# Varying a nanobody against aminoacyl carrier protein 1

The starting design is a nanobody modelled against aminoacyl carrier protein 1 from *Bradyrhizobium diazoefficiens*. All structures and binding outcomes here come from computation, and none from measurement.

Target sequence: MQAFNTDVRNRIIKLVKGILEQNALAADVTPQAKLVDVGLTSMDMVNLMLGVEAEFDFTIPQSEITPENFQSVETLERMVMTQLQPATAA

Starting nanobody: QVQLQESGGGLVQAGGSLRLSCAASGSVSSIIAMGWYRQAPGKEREFVAAIGIEGPLHYRDSVKGRFTISRDNAKNTVYLQMNSLKPEDTAVYYCAAQLGIDGEYEKYWGQGTQVTVSS

Predicted starting complex, target first:
Amino acid sequence: MQAFNTDVRNRIIKLVKGILEQNALAADVTPQAKLVDVGLTSMDMVNLMLGVEAEFDFTIPQSEITPENFQSVETLERMVMTQLQPATAA
Amino acid sequence: QVQLQESGGGLVQAGGSLRLSCAASGSVSSIIAMGWYRQAPGKEREFVAAIGIEGPLHYRDSVKGRFTISRDNAKNTVYLQMNSLKPEDTAVYYCAAQLGIDGEYEKYWGQGTQVTVSS
């Protein structure tokens, strides 16, 4: 595993935990858990999306703002890595 | 269904201040966050600041302490107070409204307002 991949996952977990703490919740956040099941509301999901844009300094394309990409830390990490990765060298 | 009208851009010297406004109309009851993004020529659009309807604030690190986002719920308007402006803040600033719904998240954009910071 490249250190870059571990960094993205951990930063997303930190964002999710920050939102849970704002809501006075202390849930365990695993990469595979559905974020709605951890306790995030629809407003929290928007807050998470904005936090990701702020943390990684990019704008999430509208086509990537989907329930599938925001299902879990793992799916969100995958989307972020795709947006930040340089294209494969030809 | 949401329309956004930005205002308040202009030319300012470094160290100066500007206040941007963004008024939302249309289906405003579905808006759960509003914010500001910016795009300099030849660069990708980047996040600046956002405020959720319940009050959560987000800022990119480079503007923390200099920019303040606020909201007037009665007018469906958000403001970006920009102090201590630097030439690197020069960009077109876009207002965005984020809608949250079960199963879909939509974002609407304004047409942008130019902010130019001269040295």

Numbering runs sequentially along each chain, without an antibody scheme.

The nanobody's loops cover a largely nonpolar helical face. Binder I32, I53 and E54 gather around target M43, while binder A50, P56 and H58 cover target N47 and L50. In CDR3, Q98 and Y105 lie over target M45, V46, M49 and I65.

Alongside, binder K107 and R60 form salt bridges with target E53 and D57, respectively. Framework residues Y37, R45, F47 and W109 extend the interface across target E53, A54 and T59. Each trial alters the incumbent, the best design so far.

## Trial 1: H58N

What happens when asparagine replaces this CDR2 histidine?

Prediction: H58N probably comes out behind. Binder H58 hydrogen-bonds to target N47 and rests against L50, whereas asparagine only grazes target N47, L50, G51 and A54. It may be too short to do both jobs. The starting design remains the incumbent.

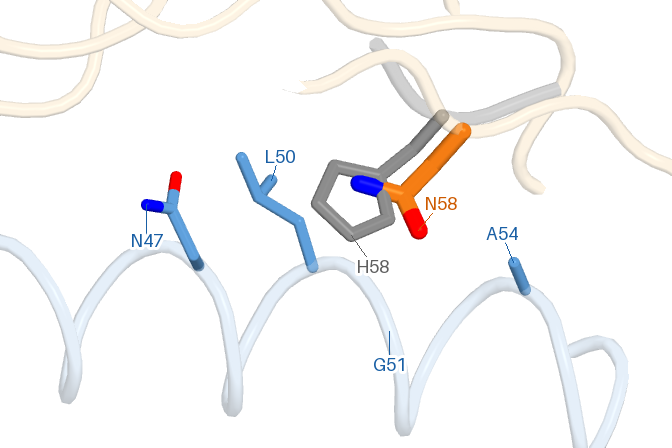
H58N, with the old side chain gray, the new one orange, and target N47, L50, G51 and A54 blue. Only one of the repeated predictions is pictured each time, with dashes for its possible hydrogen bonds; the description keeps to bonds found in a majority of the models.

## Trial 2: A50V + Q98Y

How do larger side chains fare at these CDR2 and CDR3 positions?

Prediction: The calculation disfavors A50V + Q98Y. In the incumbent, binder A50 meets target L50, and binder Q98 meets target V46 and M49. The variant cannot be placed reliably. Crowding is plausible, but neither replacement can be blamed alone, and both are dropped.

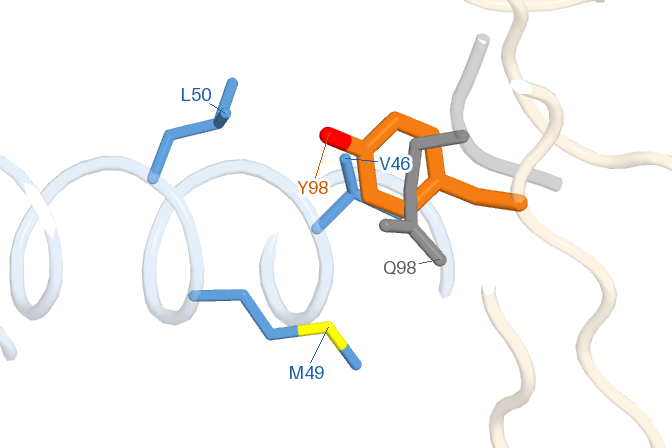
Q98Y with target V46, M49 and L50.

## Trial 3: E54I

Does trading charge for a nonpolar side chain in CDR2 matter?

Prediction: E54I leaves predicted binding essentially unchanged. Either residue lies against target M43, which suggests that this contact does not need the charge. Binder D102 gains a hydrogen bond to target S42, while binder Y105 loses contact with target V46. E54 stays.

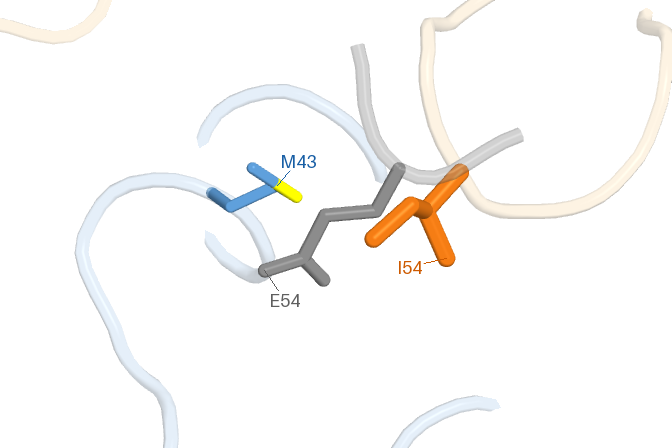
E54I with target M43.

## Trial 4: Q98V + K107Y

What follows from making CDR3 less polar at these sites?

Prediction: With Q98V + K107Y, the modelled interaction probably gets weaker. Valine keeps target M49 but loses V46. Tyrosine touches target M49 and I65 and retains the backbone hydrogen bond to Q62, but the salt bridge to E53 becomes a hydrogen bond. Losing that charge pair may outweigh the added packing, although other contacts shift too. Neither replacement is kept.

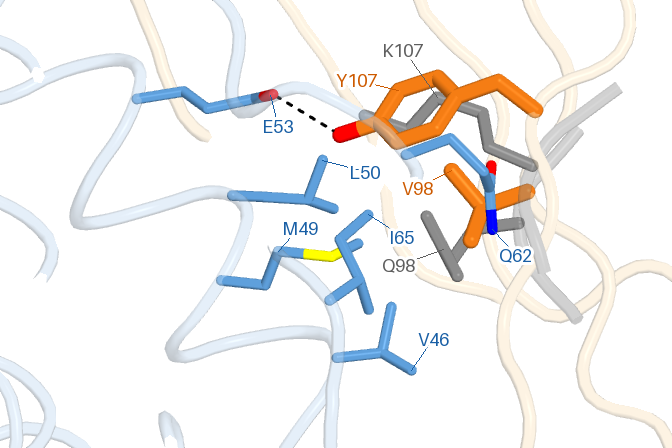
Q98V + K107Y with target V46, M49, E53, Q62 and I65.

## Trial 5: H58A + Y105I

What if two interface rings give way to aliphatic side chains?

Prediction: H58A + Y105I comes out behind in the calculation. Alanine cannot supply the histidine's hydrogen bond to target N47, and isoleucine lacks the broad ring that covers target M45, V46 and I65. Either loss could matter, but no dependable structure emerges. The incumbent stands.

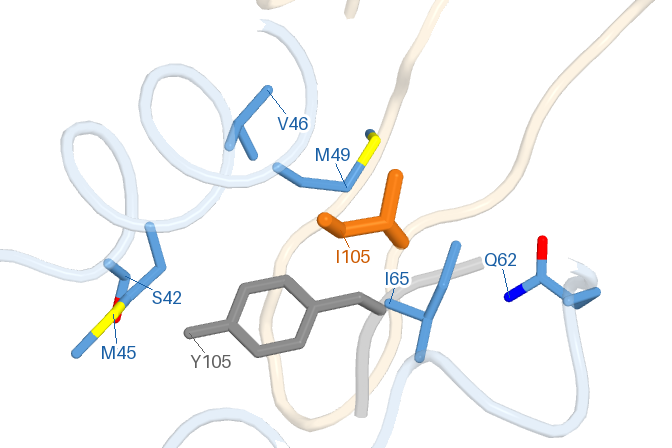
Y105I with target M45, V46, Q62 and I65.

## Trial 6: A33H

How does a histidine fare in place of this CDR1 alanine?

Prediction: Predicted binding is far weaker with A33H. Binder A33 only brushes target V46 and L50, yet light contact need not mean spare room. The variant has no trustworthy placement, perhaps because the ring cannot fit. A33 stays.

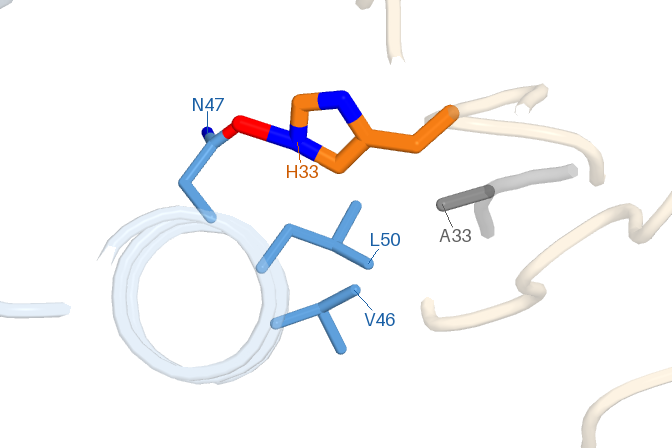
A33H with target V46, N47 and L50.

## Trial 7: H58S

What does a small hydroxyl side chain do at binder position 58?

Prediction: H58S is disfavored by the calculation. Its contacts are uncertain, but serine, like asparagine, may lack the reach to bond with target N47 while covering L50. Histidine is retained.

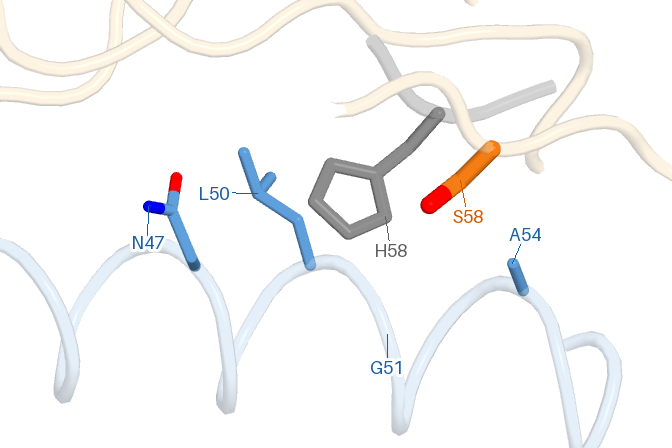
H58S with target N47, L50, G51 and A54.

## Trial 8: P56D + E106Y

What comes of adding an acid to CDR2 and removing one from CDR3?

Prediction: P56D + E106Y strengthens the modelled interaction. Aspartate keeps the proline's contact with target N47 and adds a hydrogen bond, as a carboxylate readily does with an amide. Binder position 106 only skims target Q62 before and after.

Elsewhere, binder Y105 reaches target S42, and binder K107 bonds to the backbone of target I60. The new bond to target N47 is a plausible cause, though the replacements are not tested separately. Both enter the incumbent.

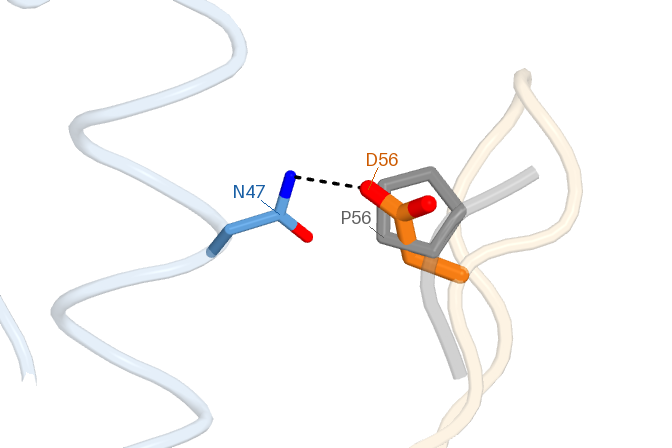
P56D with target N47.

## Trial 9: D56T + K107F

How does the design respond when these two charged residues become neutral?

Prediction: D56T + K107F falls far behind in the prediction. No reliable complex results. Phenylalanine cannot reproduce the lysine's salt bridge to target E53 or its side-chain bond to the I60 backbone, and threonine may disturb the bond to target N47. The pair is discarded.

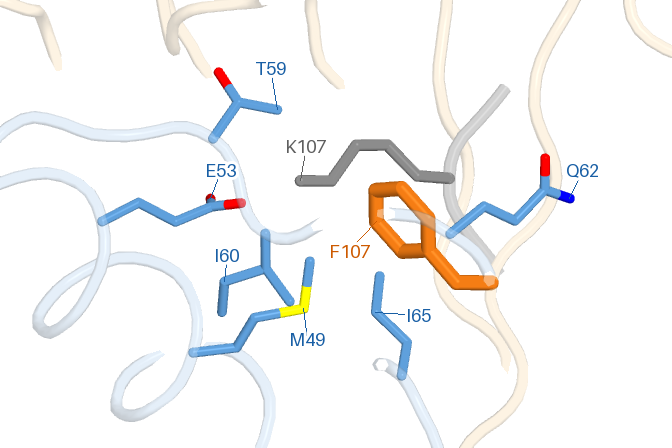
K107F with target M49, E53, I60 and Q62.

## Trial 10: I32Q

What happens when a longer, polar residue replaces this CDR1 isoleucine?

Prediction: The calculation slightly favors I32Q. Glutamine keeps target V46 but loses M43, and the hydrogen bonds from binder D56 to target N47 and from binder K107 to target I60 disappear. These contacts do not explain the gain. Q32 is carried forward.

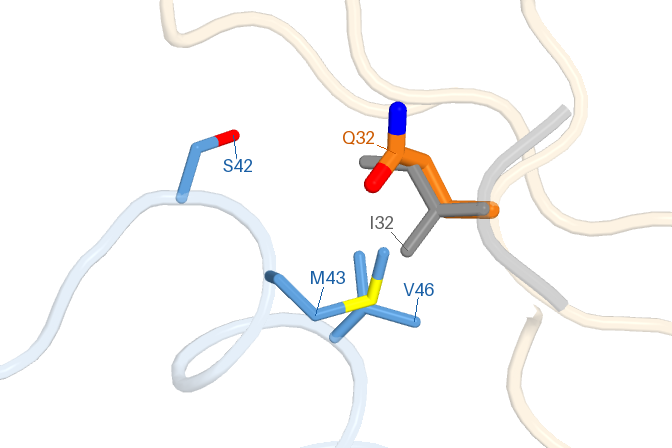
I32Q with target S42, M43 and V46.

## Trial 11: H58S + Y105W

What if one binder ring is removed and another enlarged?

Prediction: The modelled interaction gets much weaker with H58S + Y105W. In the incumbent, H58 engages target N47 and L50, and Y105 covers target M45, V46 and M49. The variant's placement is unresolved. Serine is already disfavored on its own in the starting design, and tryptophan may add crowding. Neither is adopted.

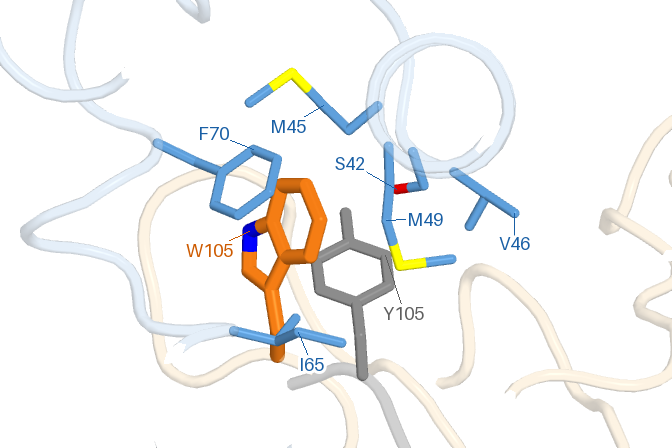
Y105W with target M45, V46, M49 and I65.

## Trial 12: Q98I + Y105F

How does CDR3 fare without this amide and this hydroxyl?

Prediction: Q98I + Y105F comes out ahead in the calculation. Binder Q98 touches only target V46 in the incumbent, while isoleucine also reaches M49. Phenylalanine keeps target M45, V46 and the backbone bond to Q62, trading M49 for I65.

Binder K107 also regains its bond to target I60 and meets M49 and I65. Nonpolar side chains plausibly suit this greasy patch, but the credit belongs to the pair. Both join the incumbent.

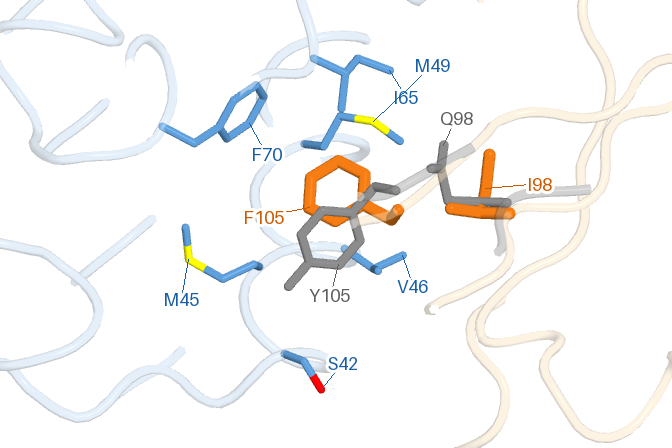
Q98I + Y105F with target M45, V46, M49 and I65.

## Trial 13: Q32M

How does methionine compare with glutamine in CDR1?

Prediction: Q32M makes predicted binding stronger. Glutamine meets only target V46, whereas methionine spans S42, M43 and V46. Binder I98 gains target L50, although some contacts lapse, including binder I53 with target M43. A long, flexible side chain seems to suit this site, especially a nonpolar one. M32 is kept.

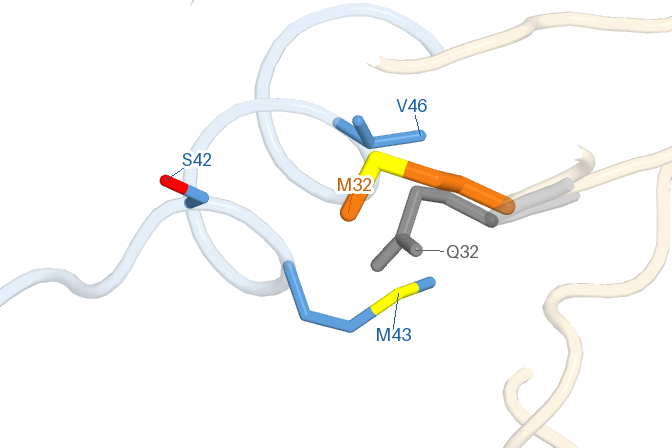
Q32M with target S42, M43 and V46.

## Trial 14: V28T + A33S

What is the effect of two small hydroxyl residues in CDR1?

Prediction: V28T + A33S is about level with the incumbent in the calculation. Binder position 28 makes no lasting target contact either way. S33 brushes target V46 and L50 as alanine does, suggesting that small residues fit here. Nearby packing shifts, and binder R60 loses its salt bridge to target D57. The incumbent is unchanged.

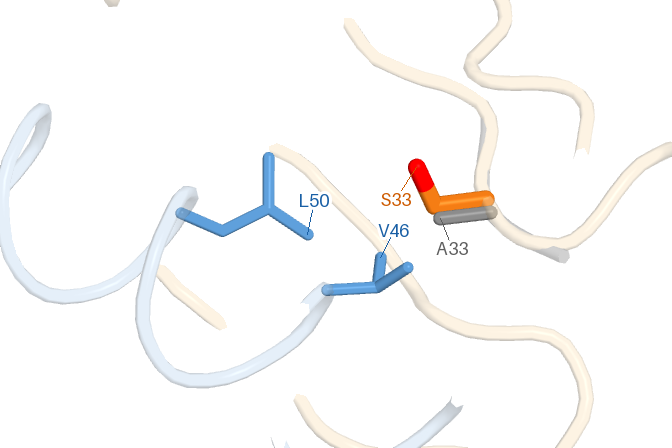
A33S with target V46 and L50.

## Trial 15: G52T

What happens when this CDR2 glycine gains a side chain?

Prediction: G52T is slightly favored by the calculation. Glycine hardly reaches target M43, while threonine rests against it, and binder I53 regains contact there too. Target M49 now meets binder F105 instead of I98. Fuller coverage of target M43 may explain the small gain, and T52 is kept.

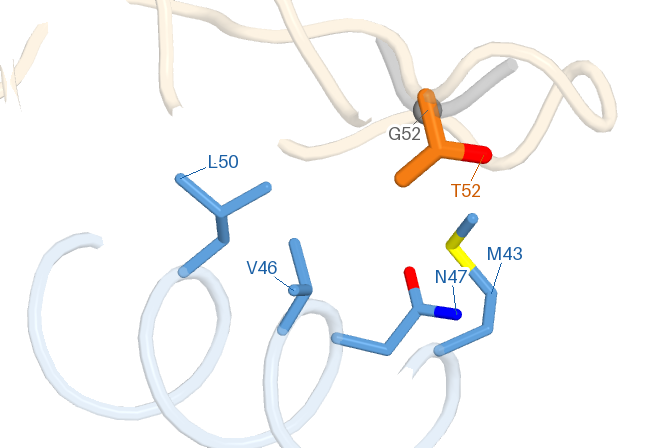
G52T with target M43, V46, N47 and L50.

## The resulting design: I32M + G52T + P56D + Q98I + Y105F + E106Y

This incumbent is the best of the series, with far stronger predicted binding than the start.

Final nanobody: QVQLQESGGGLVQAGGSLRLSCAASGSVSSIMAMGWYRQAPGKEREFVAAITIEGDLHYRDSVKGRFTISRDNAKNTVYLQMNSLKPEDTAVYYCAAILGIDGEFYKYWGQGTQVTVSS

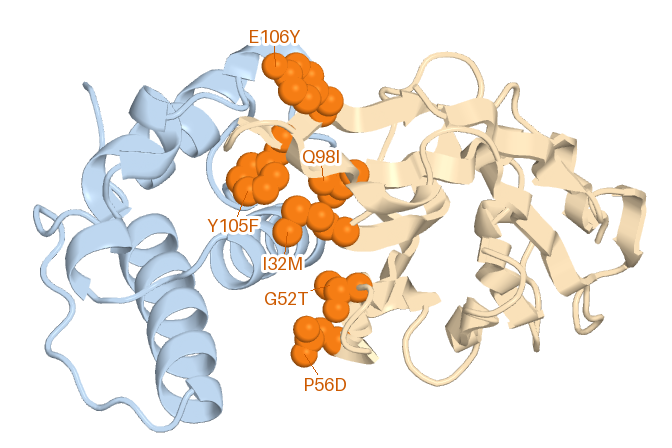
The final complex, with the target pale blue, the binder pale orange, and side chains that differ from the start as orange spheres.

## What this target wants

The predictions favor nonpolar coverage of the target helix from M43 to L50. On the binder, that means flexible methionine at 32 and isoleucine at 98 together with phenylalanine at 105. Threonine at 52 adds a little.

They also favor specific polar partners: binder H58 and D56 for target N47, and binder K107 for target E53 and the I60 backbone. The gain with D56 is seen only alongside Y106. Framework Y37, R45, F47, R60 and W109 contact the target in both the starting and final designs, but are never varied.

The calculations argue against shrinking binder H58 or placing a bulky residue at 33. With less certainty, because the evidence comes from paired replacements, they also discourage an aromatic residue at 107, isoleucine or tryptophan at 105, and enlarging 50 and 98 together.